Target, a DUF2442 domain-containing protein: MRAKEIINNQKEPLIFYKYQPRVLSLECSKQEITACLDDGRKLSIPTTWFTRLRKATLKQLKNYRILPDAYHIHWPELDEDISLRVFTDGLESGCC

Starting binder, a 63-residue minibinder: QPPLPKYSERNIRRFERYFLEIVRYLRRNGKKGKAEQVEKAFREFRKNPESIEAMFEYVVKLL

Co-folded model of the target and the binder:
């Protein structure tokens, strides 16, 4: 049995998935946000996916907080939050 | 006048969604006591929202 088969991932929040990759940091540009993960991957999304990120200055984009679950990212100046799921799965209905 | 809120209502609603998903998961898996602890913690956070980091830290340690 593979490790991911032990963890029920259907409809569950990823916060319970203790062996998920963790977000270590972001690399920010005006055009894209790149999440640097502890498994060595870098995953990028365009800032245009989120109006508040698109309109932000680079200084504001760099002013982010990775929350203690290493899964959610908070921009206090932008009133915006996103999760690692956006980087892995893209935008979904109701996602943000 | 009261001080400006640290988090907008939009942020608070998004945080609420995150924690409601955790509560639903805990209840489905028979962990009713932990689900109640998360609900109570978020209600207290909402009354005086000082640190979303501390709230997440509490929940992570609880799980």
């Amino acid at each position: 049995m593979r490790a991911k088969e032990i963890i029920n991932n259907q409809k569950e929040p990823l916060i319970f998935y203790k062996y998920q990759p963790r977000v270590l940091s972001l690399e920010c540009s005006k055009q894209e946000i790149t999440a640097c993960l502890d498994d060595g991957r870098k995953l990028s999304i365009p800032t245009t996916w989120f109006t508040r990120l698109r309109k932000a200055t680079l200084k504001q984009l760099k002013n982010y907080r990775i929350l203690p679950d290493a899964y959610h990212i908070h921009w206090p100046e932008l009133d915006e939050d996103i999760s690692l799921r956006v980087f892995t799965d893209g935008l979904e209905s109701g996602c943000c | 006048q009261p001080p400006l809120p640290k988090y907008s209502e939009r942020n608070i609603r998004r945080f609420e969604r995150y924690f409601l998903e955790i509560v639903r998961y805990l209840r489905r898996n028979g962990k009713k006591g932990k689900a109640e602890q998360v609900e109570k913690a978020f209600r207290e956070f909402r009354k005086n929202p000082e640190s979303i980091e501390a709230m997440f830290e509490y929940v992570v340690k609880l799980l």

The site centred on target strands carrying H72, H74 and the acidic run D79, E80 and D81. Loops supplied R65, L67, P68 and D69, along with a nonpolar patch at P13, I15 and F16. The binder's first helix reached from the acidic run to that patch, while its third helix lay against the L67 loop. Every structure and outcome described here was predicted by computation, and none was measured. Each mutant was made from, and compared with, the best design up to that point, called the parent.

## Mutant 1

Y25F with E53N was predicted to destabilize the complex. In the parent, Y25 rested on target E12, P13 and F16, and E53 formed a salt bridge with target R65. The changes removed a hydroxyl and a negative charge. Losing the charge pair may have mattered, but the mutant could not be placed reliably on the target.

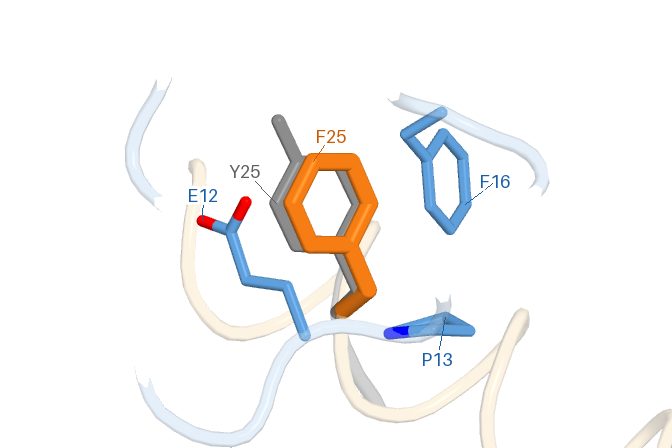
Y25F overlaid on the parent's pose, with the old side chain gray, the new one orange and target E12, P13 and F16 blue. Each close-up shows one of several predicted models, with close polar atoms joined by dashes; some don't hold up in repeat predictions, and the text doesn't count them.

## Mutant 2

F15T and E21V together were predicted to destabilize the complex greatly. Binder F15 had leaned on target D81, whereas E21 only grazed target P13. No dependable binding mode emerged. Threonine offers far less surface than phenylalanine, and both new residues are beta-branched, which may have strained the first helix.

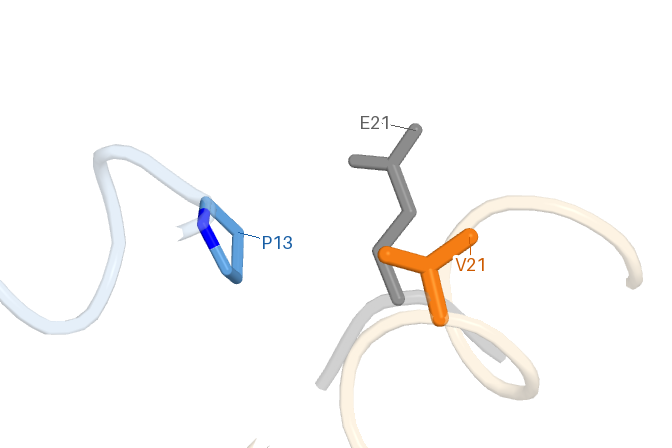
E21V overlaid on the parent's pose, beside target P13.

## Mutant 3

Combining F15L, Y18F and E57S gave a predicted destabilization. In the parent, F15 met target D81, Y18 met target H72 and D81, and E57 met target P68. The mutant's placement was uncertain, so it is unclear whether the lost ring, hydroxyl or acid was responsible.

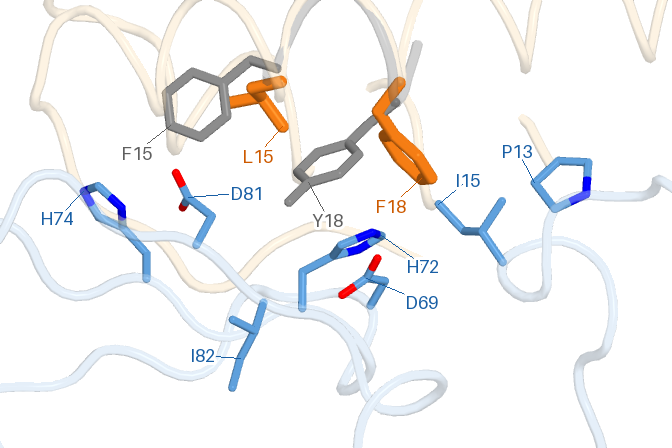
Y18F and F15L overlaid on the parent's pose, near target H72, H74 and D81.

## Mutant 4

N11S with L63Q was predicted to stabilize the complex greatly, and this mutant became the parent. Binder N11 had hydrogen bonded to target D79, and the shorter S11 reached both D79 and D81. At the binder's C-terminus, L63 had lain against target I15 and F16. Q63 stayed on F16 and hydrogen bonded to the I15 backbone.

The binder also shifted, so that target L67 met binder Y7 and F15 in place of I52 and E53. Either new hydrogen bond, or the altered seating, could have contributed.

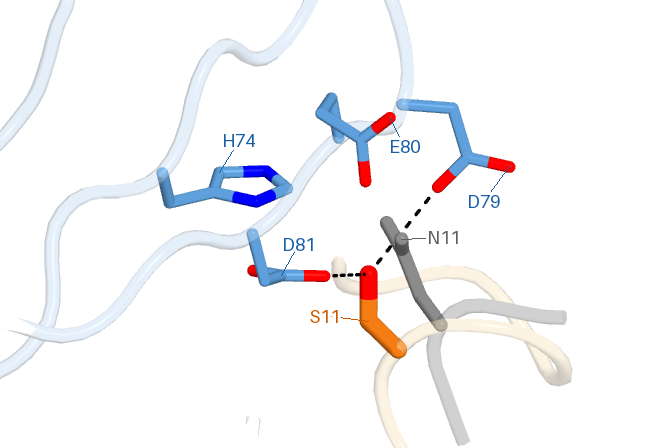
N11S beside target H74, D79, E80 and D81.

## Mutant 5

The pair R10L and E21I was computed to destabilize the complex. Although binder R10 sat near the like charge of target R52, it formed a salt bridge with target E80 and a hydrogen bond to the D79 backbone. Leucine could make neither. New contacts, including binder I21 with target C96 and binder R14 with the D79 backbone, apparently did not compensate.

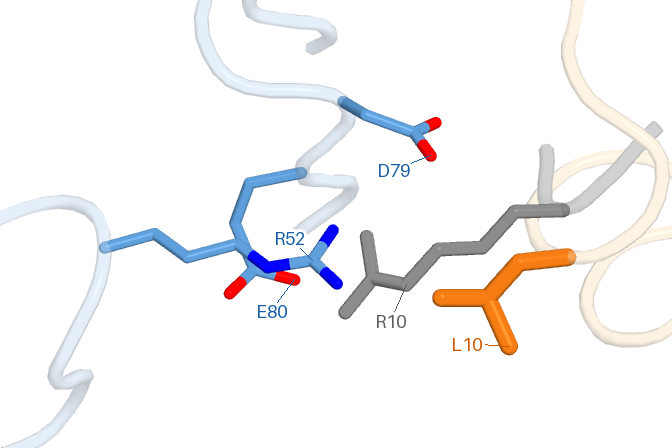
R10L among target R52, D79 and E80.

## Mutant 6

For F15Y with E53R, the prediction was a large destabilization. Binder Y15 kept the ring's contacts with target L67 and D81 and added a hydrogen bond to D81. However, binder R53 lost the salt bridge to target R65, and binder Y7 left L67. Reversing the charge that had paired with an arginine seems the likelier cause, though the changes were not separated.

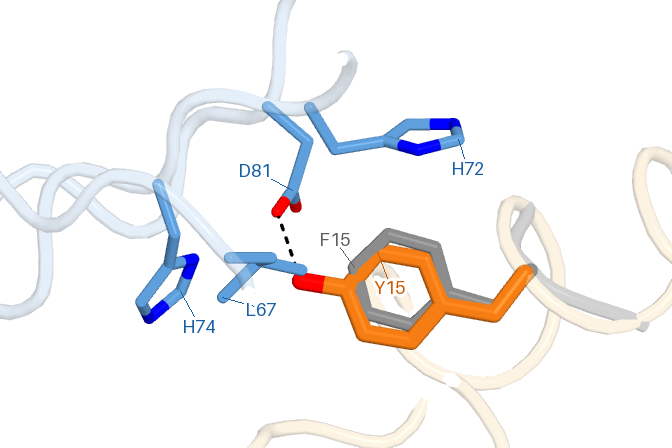
F15Y near target L67, H72, H74 and D81.

## Mutant 7

Y25G, E57A and V59A were together predicted to destabilize the complex. All trimmed side chains: G25 gave up target E12, P13 and F16, A57 hardly reached target P68, and A59 lost a marginal contact with F16. The binder shifted as well. Reduced contact surface, or a flexible glycine within a helix, could account for the result.

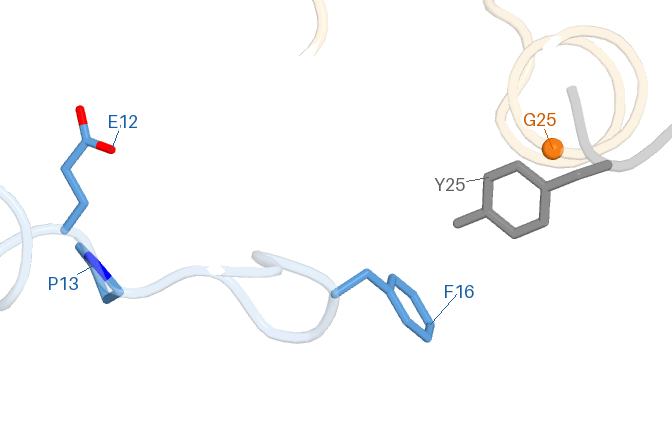
Y25G opposite target E12, P13 and F16.

## Mutant 8

A strong destabilization was predicted for I22Y with F56H. Binder I22 had nestled against target I15 and F16, and F56 had spanned target L67, P68, D69 and H72. The mutant had no reliable docked arrangement. Tyrosine may have been too bulky for the first spot, and histidine too polar for the second.

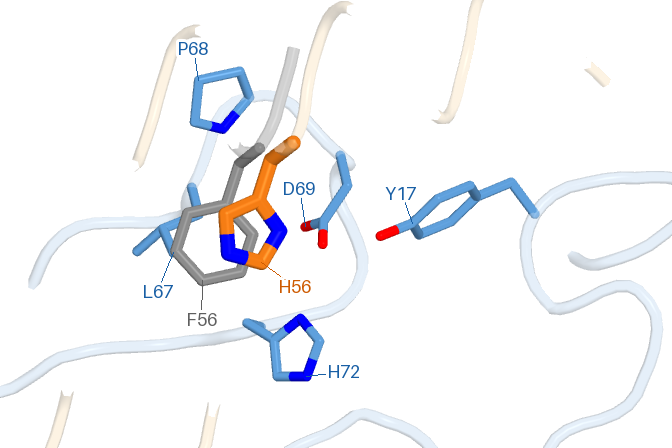
F56H among target Y17, L67, P68, D69 and H72.

## Mutant 9

S11N with R17W was predicted to make the complex much less stable. The restored asparagine hydrogen bonded to target D81 alone, where serine had engaged D79 too. Binder position 17 only skimmed target G94 with either side chain. This suggests that serine fitted between the aspartates better, although a cost from the tryptophan cannot be excluded.

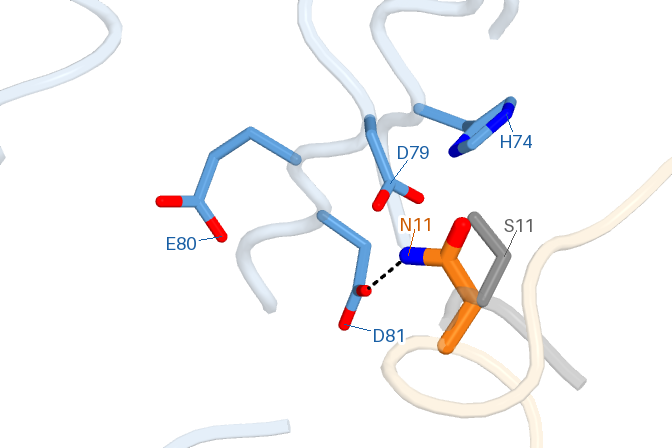
S11N beside target H74, D79, E80 and D81.

## Mutant 10

Introducing R14M and F56E sharply destabilized the modelled complex. Binder R14 had formed a salt bridge with target E80, which methionine cannot do. F56E replaced a ring lying on target L67 and P68 with an acid that would be close to target D69. Both are plausible penalties, but the mutant's position was too uncertain to check them.

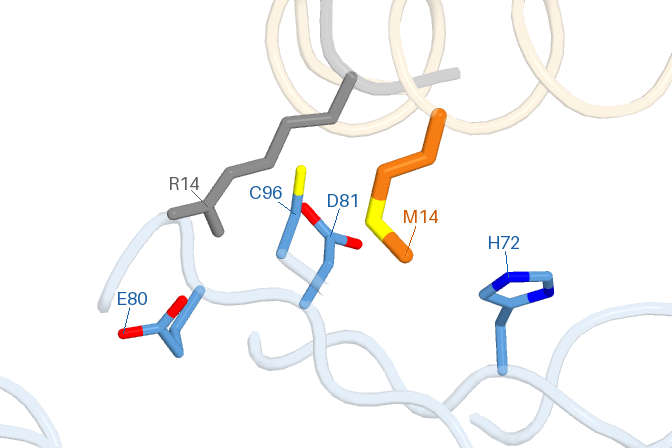
R14M near target H72, E80, D81 and C96.

## Mutant 11

Y7Q, Y18I and E53A were predicted to destabilize the complex severely. In the parent, Y7 lay against target L67 and H74, Y18 lay against target H72, and E53 paired with target R65. No trustworthy placement was found with both rings and the charge gone, and the loss cannot be assigned to any one of them.

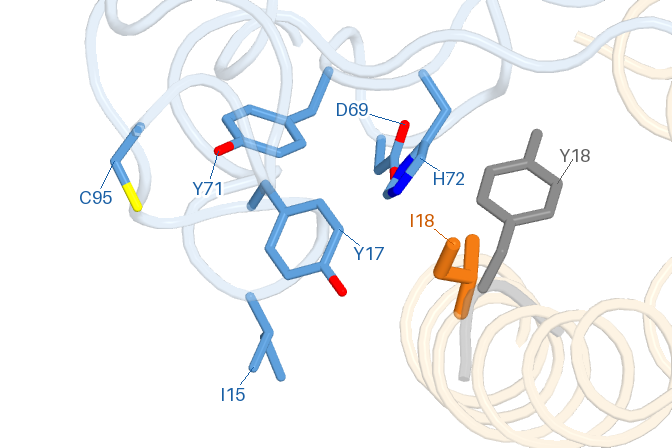
Y18I near target I15, Y71 and H72.

## Mutant 12

With F15M and Q63E, the complex was expected to be far less stable. Binder M15 touched target H72 and D81 but no longer L67. E63 lost both the hydrogen bond to the target I15 backbone and the contact with target F16, and the binder moved. Unlike glutamine, a charged glutamate side chain cannot donate a hydrogen bond, which may explain the released terminus.

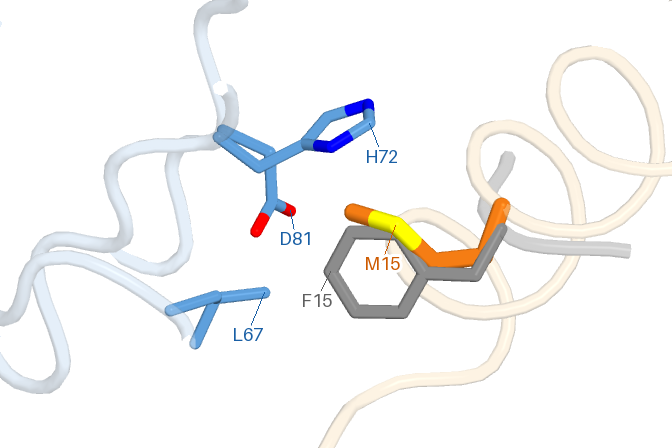
F15M beside target L67, H72 and D81.

## Mutant 13

L4I, S8V and E57R brought a large predicted destabilization. Binder L4 had no consistent partner, S8 hydrogen bonded to target D79, and E57 rested on target P68. The mutant's binding mode was unresolved. Valine lacks the hydroxyl that served D79, and the new arginine may have been unwelcome near the target loop carrying R65.

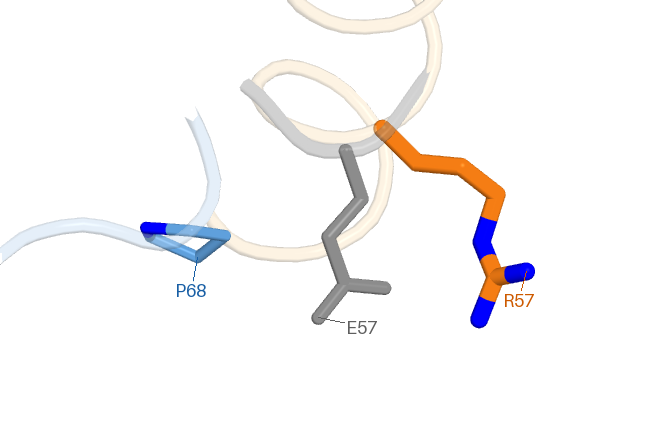
E57R overlaid on the parent's pose, next to target P68.

## Mutant 14

R14K with E53W was predicted to destabilize the complex. Binder K14 preserved the salt bridge to target E80 and hydrogen bonded to the D81 backbone. W53 covered target L67 and P68 but gave up the salt bridge to R65. The added nonpolar contact seemingly could not replace that charge pair.

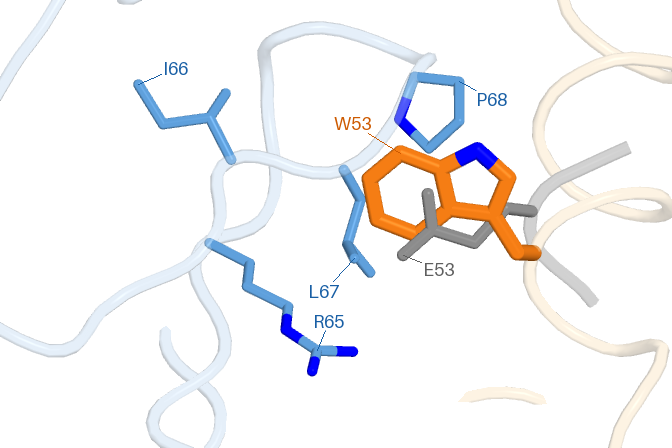
E53W against target R65, I66, L67 and P68.

## Mutant 15

R14K, Y25S and E53D were predicted to stabilize the complex, and all were carried forward. K14 kept target E80 and C96 and added a hydrogen bond to the D81 backbone, while the shorter D53 still paired with target R65. S25 surrendered the tyrosine's contacts and only brushed target L14 and I15, so that ring appeared dispensable. Binder Y18 also gained target Y71.

Because mutant 14 shared R14K, the difference between the two lay at positions 25 and 53, plausibly in keeping the acid.

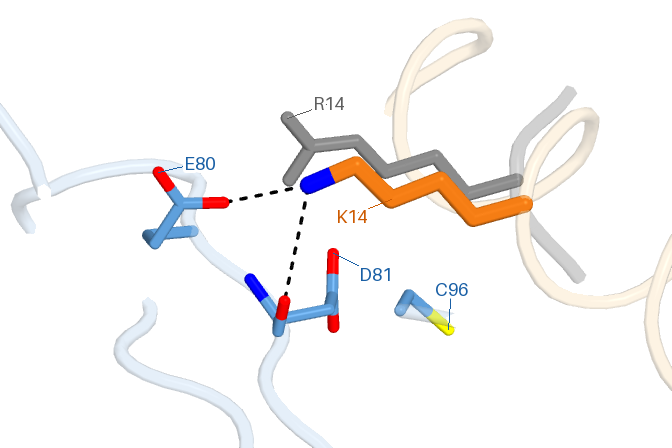
R14K beside target E80, D81 and C96.

## Mutant 16

The changes R17E, Y18E and N29Y were computed to destabilize the complex greatly. Binder Y18 had stretched across target I15, Y71 and H72, and E18 retained only H72, albeit with a hydrogen bond. E17 had no lasting contact, and Y29 reached target P13. Losing the broad ring at 18 probably hurt, as may adding negative charge near an acidic site.

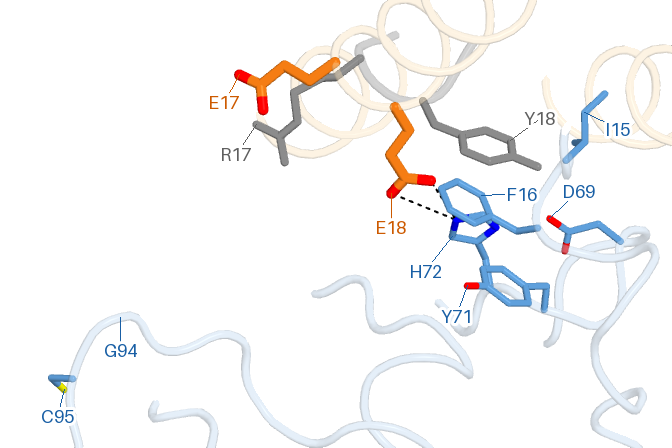
Y18E and R17E near target I15, Y71, H72 and C95.

## Mutant 17

For I22V with F56L, the prediction was a more stable complex, and the mutant became the parent. V22 scarcely reached target I15, where isoleucine had pressed on I15 and F16. L56 kept target L67 and D69 but let go of P68 and H72. These reduced contacts do not explain the gain. In contrast to mutant 8, both positions stayed nonpolar.

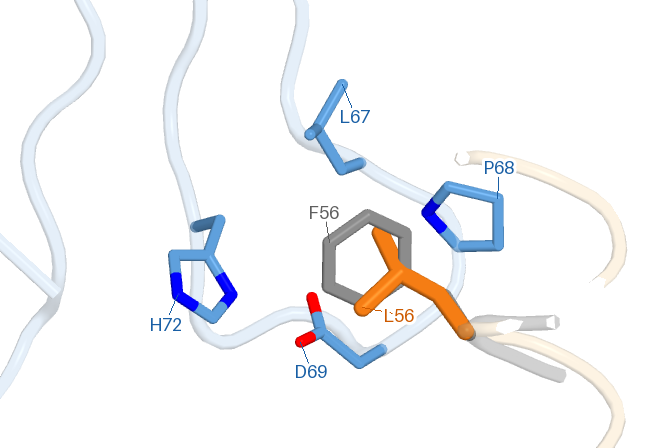
F56L among target L67, P68, D69 and H72.

## Mutant 18

Y7Q with R10E was predicted to destabilize the complex strongly. In this parent, Y7 hydrogen bonded to target R65 and lay on H74, while R10 held target E80 and the D79 backbone. The mutant could not be docked with confidence. Glutamate might have suited target R52, but repulsion from D79 and E80, or loss of the tyrosine, presumably outweighed that.

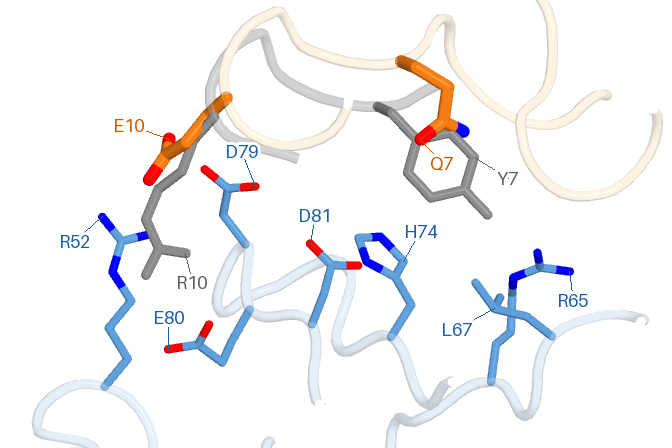
R10E and Y7Q overlaid on the parent's pose, near target R52, R65, H74, D79 and E80.

## The resulting design

The best design overall was mutant 17: QPPLPKYSERSIRKFERYFLEVVRSLRRNGKKGKAEQVEKAFREFRKNPESIDAMLEYVVKLQ

It carried N11S, R14K, I22V, Y25S, E53D, F56L and L63Q. Its interface was modelled with confidence, and its complex was predicted to be far more stable than that of the starting binder.

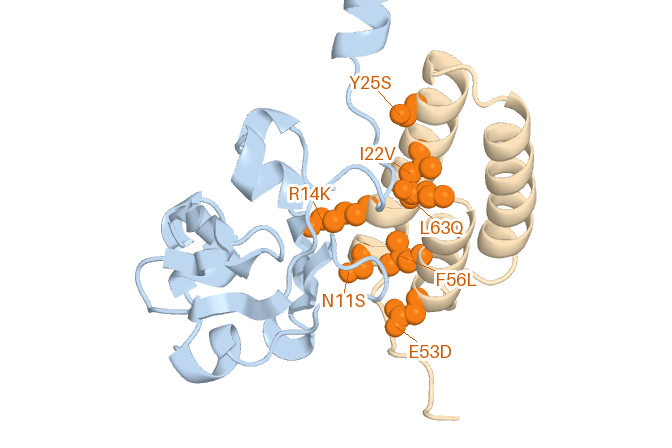
The whole final complex, with the target pale blue, the binder pale orange and side chains that differ from the start as orange spheres.

## What the target wants

Changes always came in groups, so preferences at single positions are inferences. Facing the target's acidic D79, E80 and D81, the predictions favored small hydroxyl side chains at binder positions 8 and 11, arginine at 10, and lysine or arginine at 14. Target R65 called for an acid at binder position 53, where every mutant lacking one fared worse.

The predictions also favored keeping the binder's central rings: Y7 on target H74 and R65, F15 on target L67, H72 and D81, and Y18 on target I15, Y71 and H72. Modest nonpolar side chains sufficed at binder positions 22 and 56, and serine sufficed at 25. Glutamine suited position 63, where it finished against target F16, Y17 and K18. Binder E57, on target P68, was never replaced with a gain.

By these predictions, a binder should avoid removing or reversing the charges at 10, 14 and 53, replacing the rings at 7, 15 and 18, making 56 polar, or placing an acid at 18 or 63.